The target was a bacterial metal-binding protein.

Target sequence: MTSIHGHEVLTMMLSNGQSWTIDRLVAAIDEKFGREARFHTCSQEGMTARELVDFLAARGKFIPVEEGFVTHKSKICNH

Starting antibody Fv, numbered sequentially along each chain: VH: QVQLKESGPGLVAPSQSLSITCTVSGFSLTDLAVHWVRQPPGKGLEWLGIIFPLGLKFYDSALMSRLSISKDNSKSQVFLKMNSLQSTDTAMYYCASPPGFGSTNMEYWGQGTLVTVSA VL: DVLMTQTPLSLPVSLGDQASISCRSSQILVDSSGYIFFEWYLQKPGQSPKLLIYKASNRASGVPDRFSGSGSGTDFTLKISGVEAEDLGVYYCFQTYDIPFTFGGGTQLEIK

Predicted starting complex, target first:
Amino acid sequence: MTSIHGHEVLTMMLSNGQSWTIDRLVAAIDEKFGREARFHTCSQEGMTARELVDFLAARGKFIPVEEGFVTHKSKICNH
Amino acid sequence: QVQLKESGPGLVAPSQSLSITCTVSGFSLTDLAVHWVRQPPGKGLEWLGIIFPLGLKFYDSALMSRLSISKDNSKSQVFLKMNSLQSTDTAMYYCASPPGFGSTNMEYWGQGTLVTVSA
Amino acid sequence: DVLMTQTPLSLPVSLGDQASISCRSSQILVDSSGYIFFEWYLQKPGQSPKLLIYKASNRASGVPDRFSGSGSGTDFTLKISGVEAEDLGVYYCFQTYDIPFTFGGGTQLEIK
Repeated sequence: MTSIHGHEVLTMMLSNGQSWTIDRLVAAIDEKFGREARFHTCSQEGMTARELVDFLAARGKFIPVEEGFVTHKSKICNH
Repeated sequence: QVQLKESGPGLVAPSQSLSITCTVSGFSLTDLAVHWVRQPPGKGLEWLGIIFPLGLKFYDSALMSRLSISKDNSKSQVFLKMNSLQSTDTAMYYCASPPGFGSTNMEYWGQGTLVTVSA
Repeated sequence: DVLMTQTPLSLPVSLGDQASISCRSSQILVDSSGYIFFEWYLQKPGQSPKLLIYKASNRASGVPDRFSGSGSGTDFTLKISGVEAEDLGVYYCFQTYDIPFTFGGGTQLEIK
């Protein structure tokens, strides 16, 4: 089973220009990639959707807004 | 404002297990990461591990085979367990948290609880 | 693991002096978006540690402006202009770039 890079989740978040809550984001990740999907970044492997959301938040990838959070193209790793 | 308080056993015999509880108030654990940090007497700070709002955990490399961090969101409690204690595990144990979701900086600290490992 | 090397280990000063504390990391602590995973903490005698600076240069709430942090990459500096008696204690740098997160060995600020 191929691991999915966390930048694909950030790209998904940008696709509709909407804000996110944690529950909606986890649900959307599960729907798009499957509940058994595993995620990686440059520094971490083998994460579930919920663990990935924790990790991305901790790395400053989410920007708070009035009703949730968004991300920005500059938060996606270019390398 | 986040407040944290550690509660531990005080004195523990070698080879036994340590259990410390961090009780968090003023904010929900579903939104806070919590770190564990220790300080042996007269020595520097040592980071032990972290538990994130949704349950992601990381541990110090040298201690990870003996450490477990868990939490109970409904009780606002975070738990540190350490097995196979040695005298070198004698230290002040702290829990610490950021001010809110999406941060890891340790803005709020408990007062610490001293654990002494002695025969 | 990221090694955090603080200098000096002990820093005696007179009240009112400027103090300068350095921390060098064994790897770069800045990601591609410019986020700096570096913090300074102070532990006063008999107290829990206190966050002073996050993201290398941002003062935490309630921290006086005589404390300033600078640096990016691998070399970081904390400066204290006009040292006061309540600034006594041990200063620790801390990185959150890579797991495990690691502290420096500490710098003890002492009044002469």

All structures and effects described here came from computational prediction, and none was measured.

## Step 1: Light position 99

Light I99A was predicted to be advantageous. In CDR-L3, Ile99 had only grazed target Gln44, and alanine made no lasting contact. Shedding a poorly used side chain may have helped, though the contacts did not explain the gain. This became the running best.

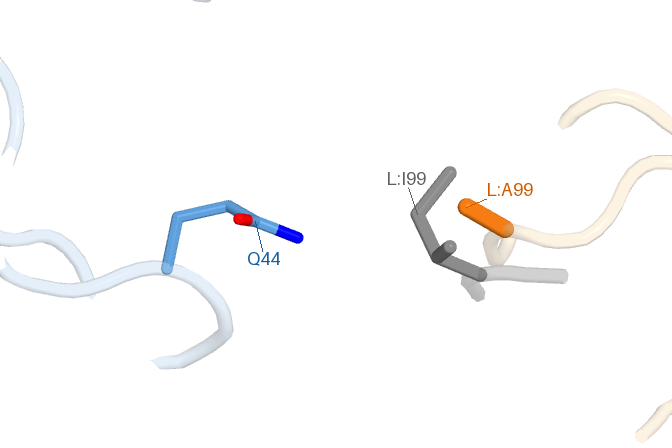
Light I99A near Gln44, with the old side chain gray, the new one orange and target residues blue. In every panel, a dashed line is a polar contact in that particular model; only those that persist from model to model count as bonds in the text.

## Step 2: Heavy positions 52, 56 and 101

Heavy F52L, L56I and F101L together were predicted to be severely damaging. Phe52 had packed against target Asp54 and Ala58, Leu56 against Glu51, Asp54 and Phe55, and Phe101 against a hydrophobic patch including Ile22 and Ala57. The variant had no reliable binding pose, suggesting that shape mattered as well as hydrophobicity.

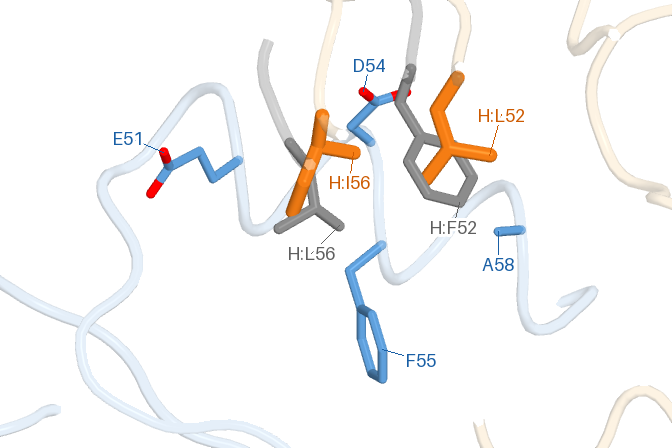
Heavy L56I and F52L with target Glu51, Asp54, Phe55 and Ala58.

## Step 3: Heavy position 54

The prediction for heavy L54A was damaging. From CDR-H2, Leu54 had lain against target Ile22, Arg50, Val53 and Asp54. Alanine kept the backbone hydrogen bond to Asp54 but lost the hydrophobic partners, and heavy Gly55 and Leu56 lost their bonds to that aspartate. New contacts, including a salt bridge from heavy Asp31 to Arg50, did not compensate. Leucine probably held the loop in place.

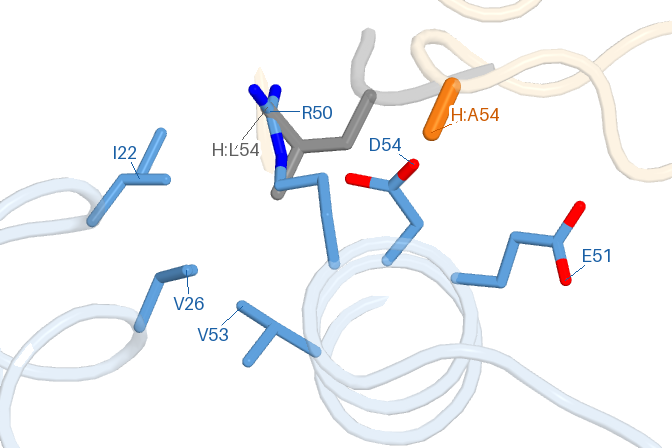
Heavy L54A with target Ile22, Arg50, Val53 and Asp54.

## Step 4: Heavy 54 and 104, light 97

Combining heavy L54N and T104L with light Y97E was predicted to be highly damaging, and left no dependable pose. Thr104 had touched target Ala58, and the Tyr97 backbone had hydrogen-bonded to Arg59. Polar asparagine plausibly suited Leu54's hydrophobic site poorly, but its share of the loss was unknown.

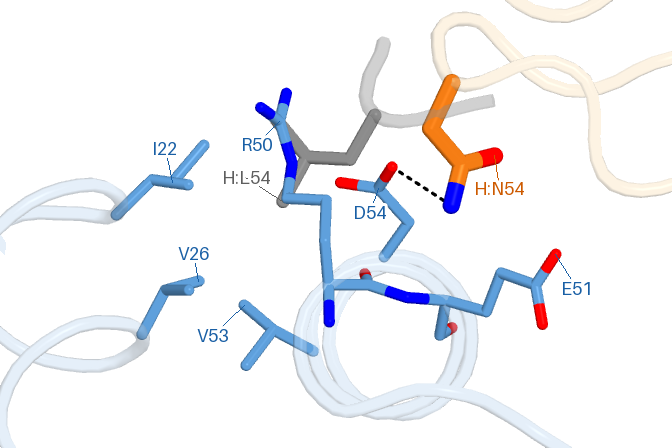
Heavy L54N with target Ile22, Arg50, Val53 and Asp54.

## Step 5: Light positions 31, 96 and 97

Light D31E, T96S and Y97L were advantageous in the prediction and entered the running best. In CDR-L1, Asp31 had only brushed target Arg59, Lys61 and His79, whereas the longer glutamate formed salt bridges with Arg59 and Lys61. Position 96 lost its backbone hydrogen bond to Arg59, while position 97 kept its own. Light Asp98 also paired with Arg59, and heavy Thr104 left Ala58. Better charge pairing was a likely benefit, though no mutation could be credited alone.

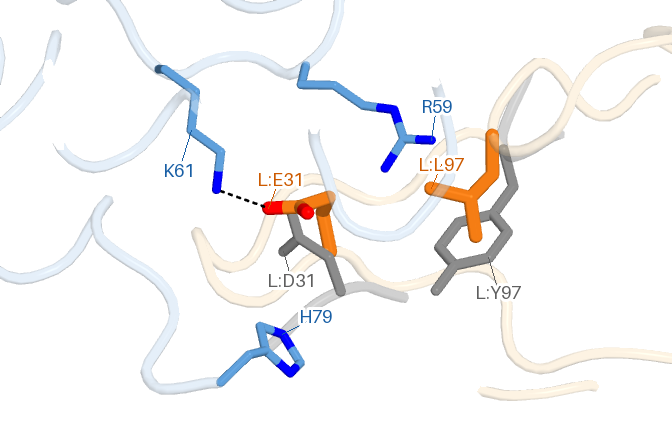
Light D31E and Y97L with target Arg59, Lys61 and His79.

## Step 6: Heavy 107, light 33 and 60

Heavy E107P with light S33D and A60F was predicted to be tolerated. Ser33 had skimmed target Arg59 and Lys75, while Asp33 packed against Lys75 and formed a salt bridge with it. The other positions had no steady target contact before or after. The new charge pair brought no net gain, so the running best stood.

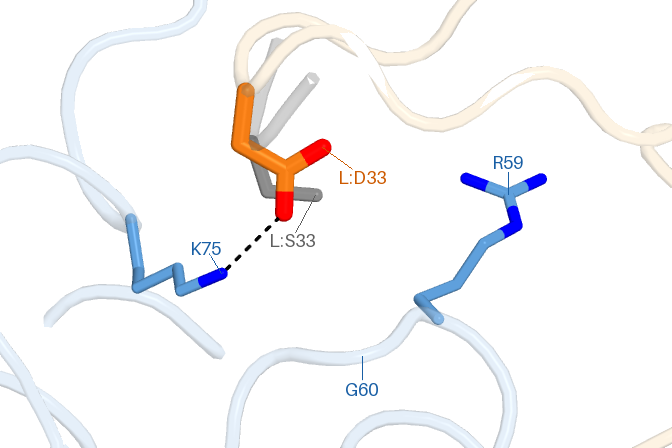
Light S33D with target Arg59, Gly60 and Lys75.

## Step 7: Light position 31

Light E31S was predicted to be damaging. Short, neutral serine gave up the salt bridges to target Arg59 and Lys61, and light Asp98 also lost Arg59. New hydrogen bonds from light Ser33 and Ser96 to Arg59 fell short of replacing them. This position apparently needed both negative charge and reach.

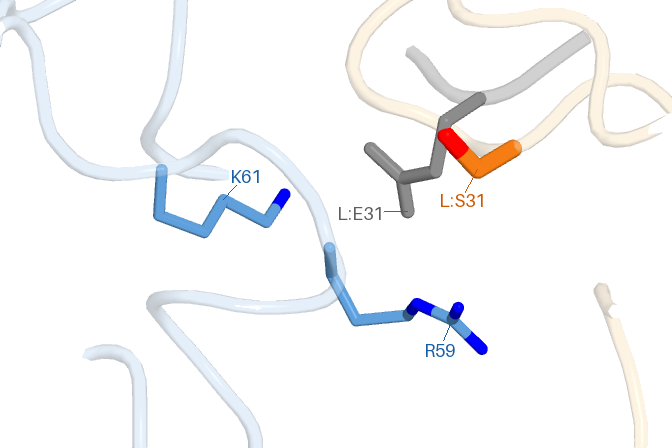
Light E31S with target Arg59 and Lys61.

## Step 8: Heavy position 54

A severely damaging effect was predicted for heavy L54V. Leucine's packing around target Ile22 and Val53 gave way to an uncertain pose. Since even alanine had retained a pose, lost length seemed an incomplete explanation. Valine branches next to the backbone and may have disturbed the loop that bonded to target Asp54.

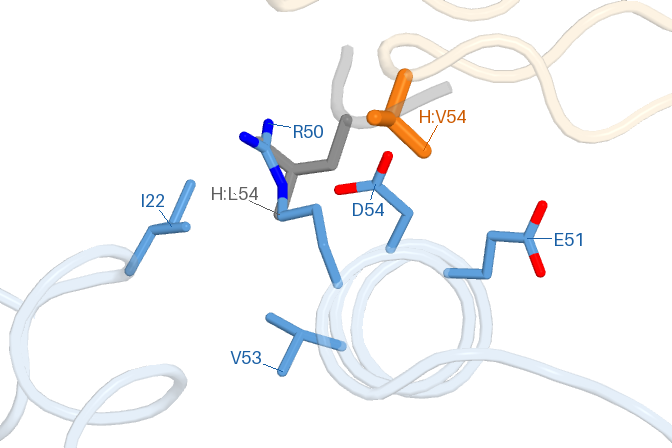
Heavy L54V with target Ile22, Arg50, Val53 and Asp54.

## Step 9: Heavy 54 and 58, light 101

Heavy L54A and F58L with light F101Y were predicted to be strongly damaging. Ala54 again lost target Ile22 and Val53. Phe58 had packed against Gln44 and Phe55, but leucine barely reached Gln44. Light position 101 had no steady target contact either way. Given step 3, Ala54 probably contributed to the loss.

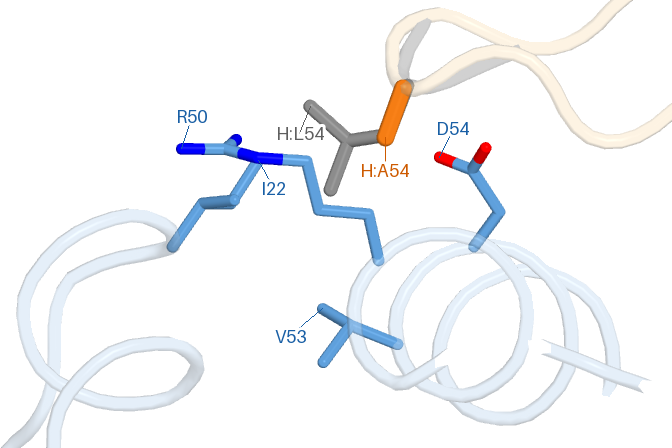
Heavy L54A with target Ile22, Arg50, Val53 and Asp54.

## Step 10: Heavy positions 54, 56 and 101

Heavy L54G, L56F and F101G were very damaging in the prediction, with no credible pose remaining. The glycines removed side chains that had covered target Ile22, Val53 and Ala57. Phenylalanine added bulk where Leu56 had fitted among Met47, Glu51, Asp54 and Phe55. Any of these could have contributed.

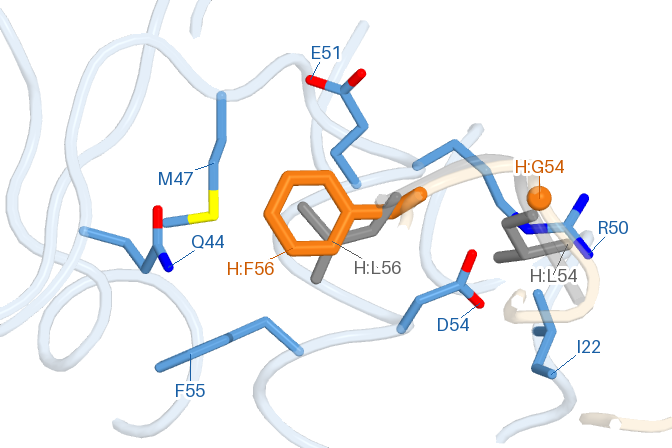
Heavy L56F and L54G with target Ile22, Met47, Asp54 and Phe55.

## Step 11: Heavy position 58

On its own, heavy F58L was predicted to be tolerated, and the running best was unchanged. Leucine lost the ring's packing against target Phe55 and only grazed Gln44. Those contacts therefore seemed dispensable, which pointed further toward Ala54 in step 9.

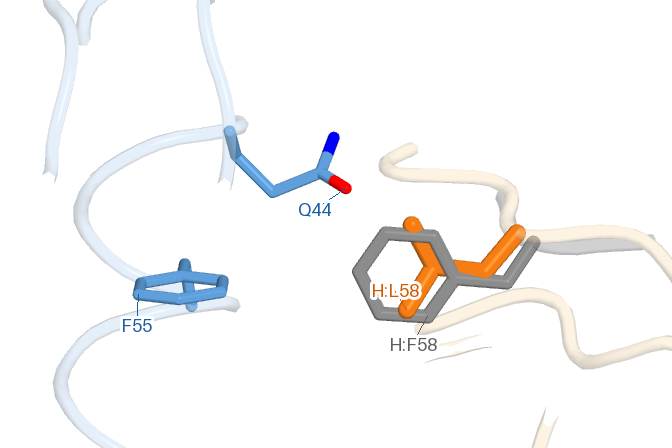
Heavy F58L with target Gln44 and Phe55.

## Step 12: Light position 56

Light A56V, in CDR-L2, was predicted to be neutral and was not kept. Neither residue contacted the target steadily. Elsewhere, light Ser32 met target Cys77 and Tyr35 hydrogen-bonded to Lys75, while Asp98 lost its salt bridge to Arg59, changes that may have cancelled out.

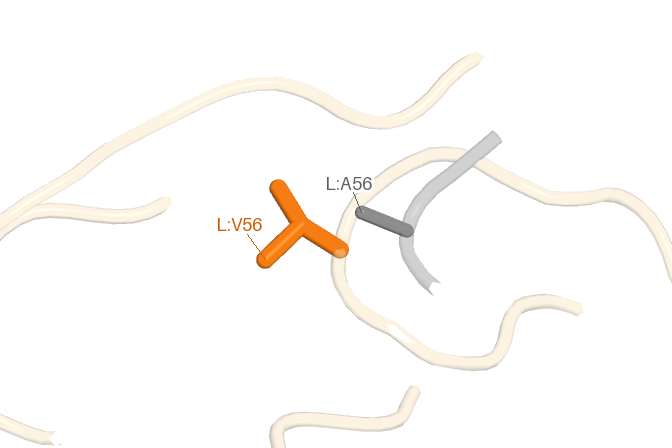
Light A56V, with no target residue close enough to be drawn.

## Step 13: Heavy 58 and 101, light 33

Heavy F58Y and F101W with light S33R were predicted to be severely damaging, and the pose became unreliable. Phe58 gained a hydroxyl near target Phe55. Tryptophan may have crowded the site of Phe101 against Ile22 and Ala57, and arginine may have been repelled by Arg59 and Lys75. These effects could not be separated.

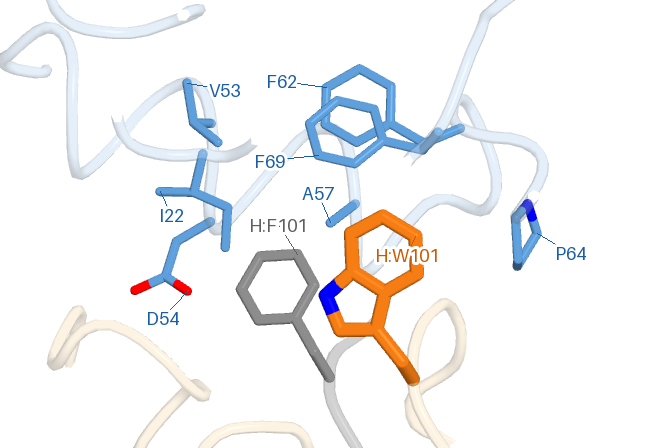
Heavy F101W with target Ile22, Val53, Ala57 and Phe62.

## Step 14: Heavy 56, light 37 and 97

For heavy L56K with light F37E and L97E, the prediction was highly damaging. No trustworthy pose emerged. Leu56 had packed against target Met47 and Phe55, Phe37 had lain against Arg59, and the Leu97 backbone had bonded to that arginine. Despite opposite charges nearby, charged side chains may have been poor substitutes for nonpolar packing.

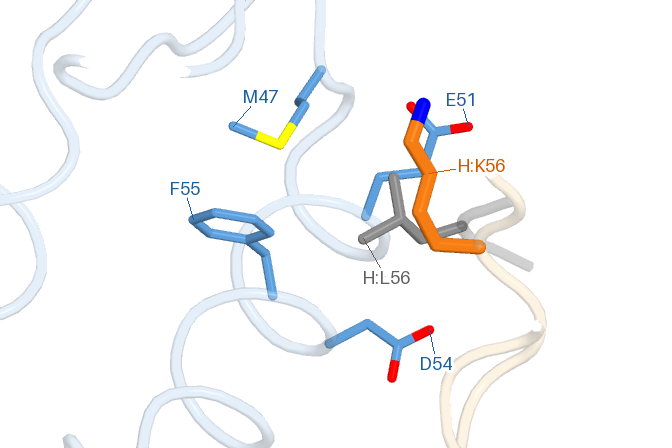
Heavy L56K with target Met47, Glu51, Asp54 and Phe55.

## Step 15: Heavy positions 52, 53 and 101

Heavy F52E, P53L and F101Y were predicted to be strongly damaging, leaving the pose undetermined. Glutamate put negative charge where Phe52 had packed against target Asp54. Pro53 had hardly touched the target but may have shaped CDR-H2, and tyrosine added a hydroxyl to the ring that had met Ile22 and Ala57. Each was a plausible liability.

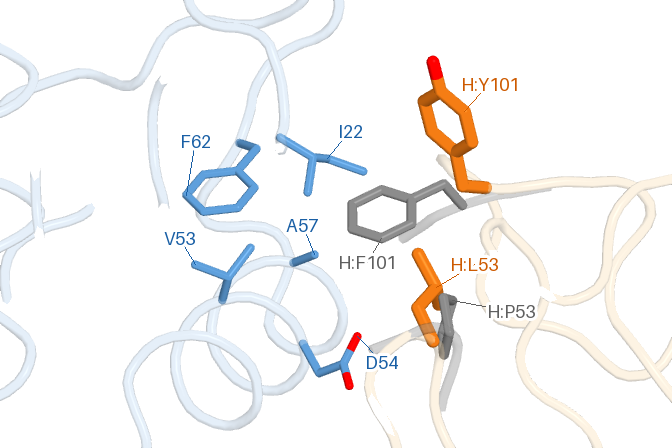
Heavy F101Y and P53L, laid onto the earlier design's pose, with target Ile22, Asp54 and Ala57.

## Step 16: Heavy 32, light 33 and 101

Heavy L32R with light S33D and F101Y was predicted to be advantageous, and became the running best. Asp33 again turned serine's glancing contact into packing and a salt bridge with target Lys75, while heavy Leu56 lost Met47. The other mutated positions made no steady target contact. Because the same bridge had brought no net gain in step 6, the contacts did not fully explain the improvement.

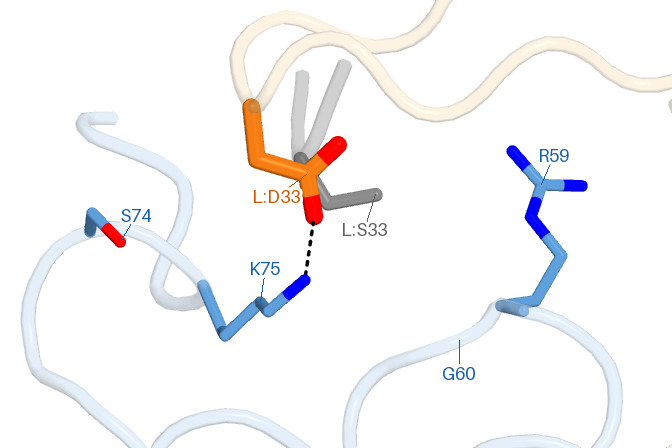
Light S33D with target Arg59, Gly60, Ser74 and Lys75.

## Step 17: Heavy 101, light 37 and 97

Heavy F101K with light F37Y and L97P was predicted to be severely damaging. The pose shifted, and lysine made none of phenylalanine's contacts with target Ile22 and Ala57. Tyr37 still packed against Arg59, but position 97 left that arginine and made backbone hydrogen bonds to Ser43 and Gln44. Heavy Leu54 lost Val53, and light Asp33 lost Lys75. The new contacts apparently could not replace the old.

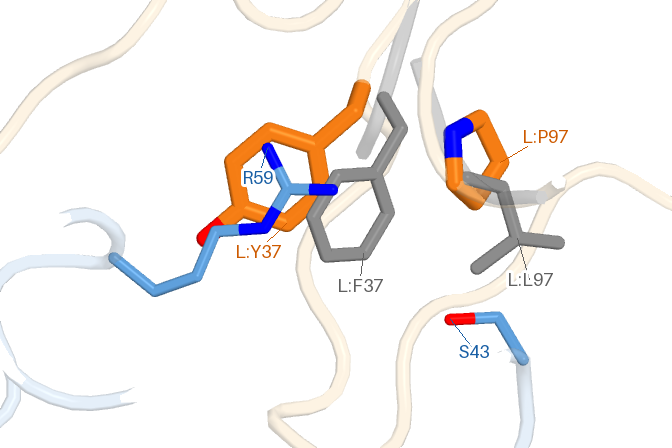
Light L97P and F37Y with target Ser43 and Arg59, the old binder laid onto the new pose.

## The resulting design

The best design came from step 16 and carried heavy L32R and light D31E, S33D, T96S, Y97L, I99A and F101Y. It was predicted to be far better than the start, with a confidently modelled interface.

Final sequence: VH: QVQLKESGPGLVAPSQSLSITCTVSGFSLTDRAVHWVRQPPGKGLEWLGIIFPLGLKFYDSALMSRLSISKDNSKSQVFLKMNSLQSTDTAMYYCASPPGFGSTNMEYWGQGTLVTVSA VL: DVLMTQTPLSLPVSLGDQASISCRSSQILVESDGYIFFEWYLQKPGQSPKLLIYKASNRASGVPDRFSGSGSGTDFTLKISGVEAEDLGVYYCFQSLDAPYTFGGGTQLEIK

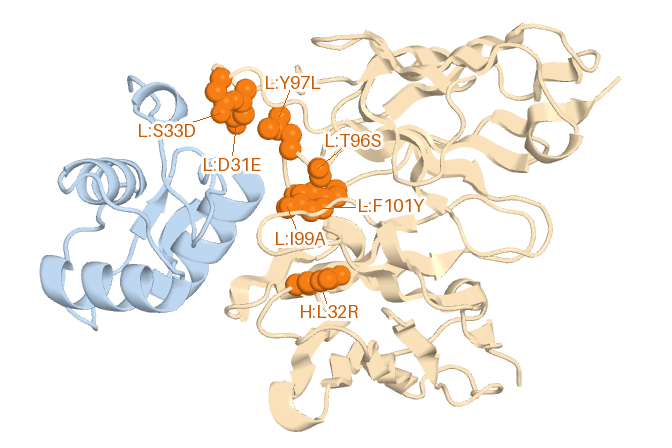
The final complex, with the target pale blue, the binder pale orange and side chains differing from the start as orange spheres.

The predictions favored close-fitting hydrophobic heavy-chain residues against the target's helices. Leucine at heavy 54 had the clearest support: it covered Ile22 and Val53, while the backbone of positions 54 to 56 hydrogen-bonded to target Asp54. Heavy Phe52, Leu56 and Phe101 completed the packing and appeared worth keeping, although they were only mutated in combinations. Heavy 58 tolerated leucine.

On the light chain, the predictions favored acidic residues facing the target's basic ones: glutamate at 31 and aspartate at 98 for Arg59 and, less certainly, aspartate at 33 for Lys75. Phe37 and Leu97 packed against Arg59, Tyr35 lay against Gly60, and alanine was preferred to isoleucine at 99. The predictions argued against shortening heavy Leu54, replacing light Glu31 with a small neutral residue and, more tentatively, putting charge into the hydrophobic contacts.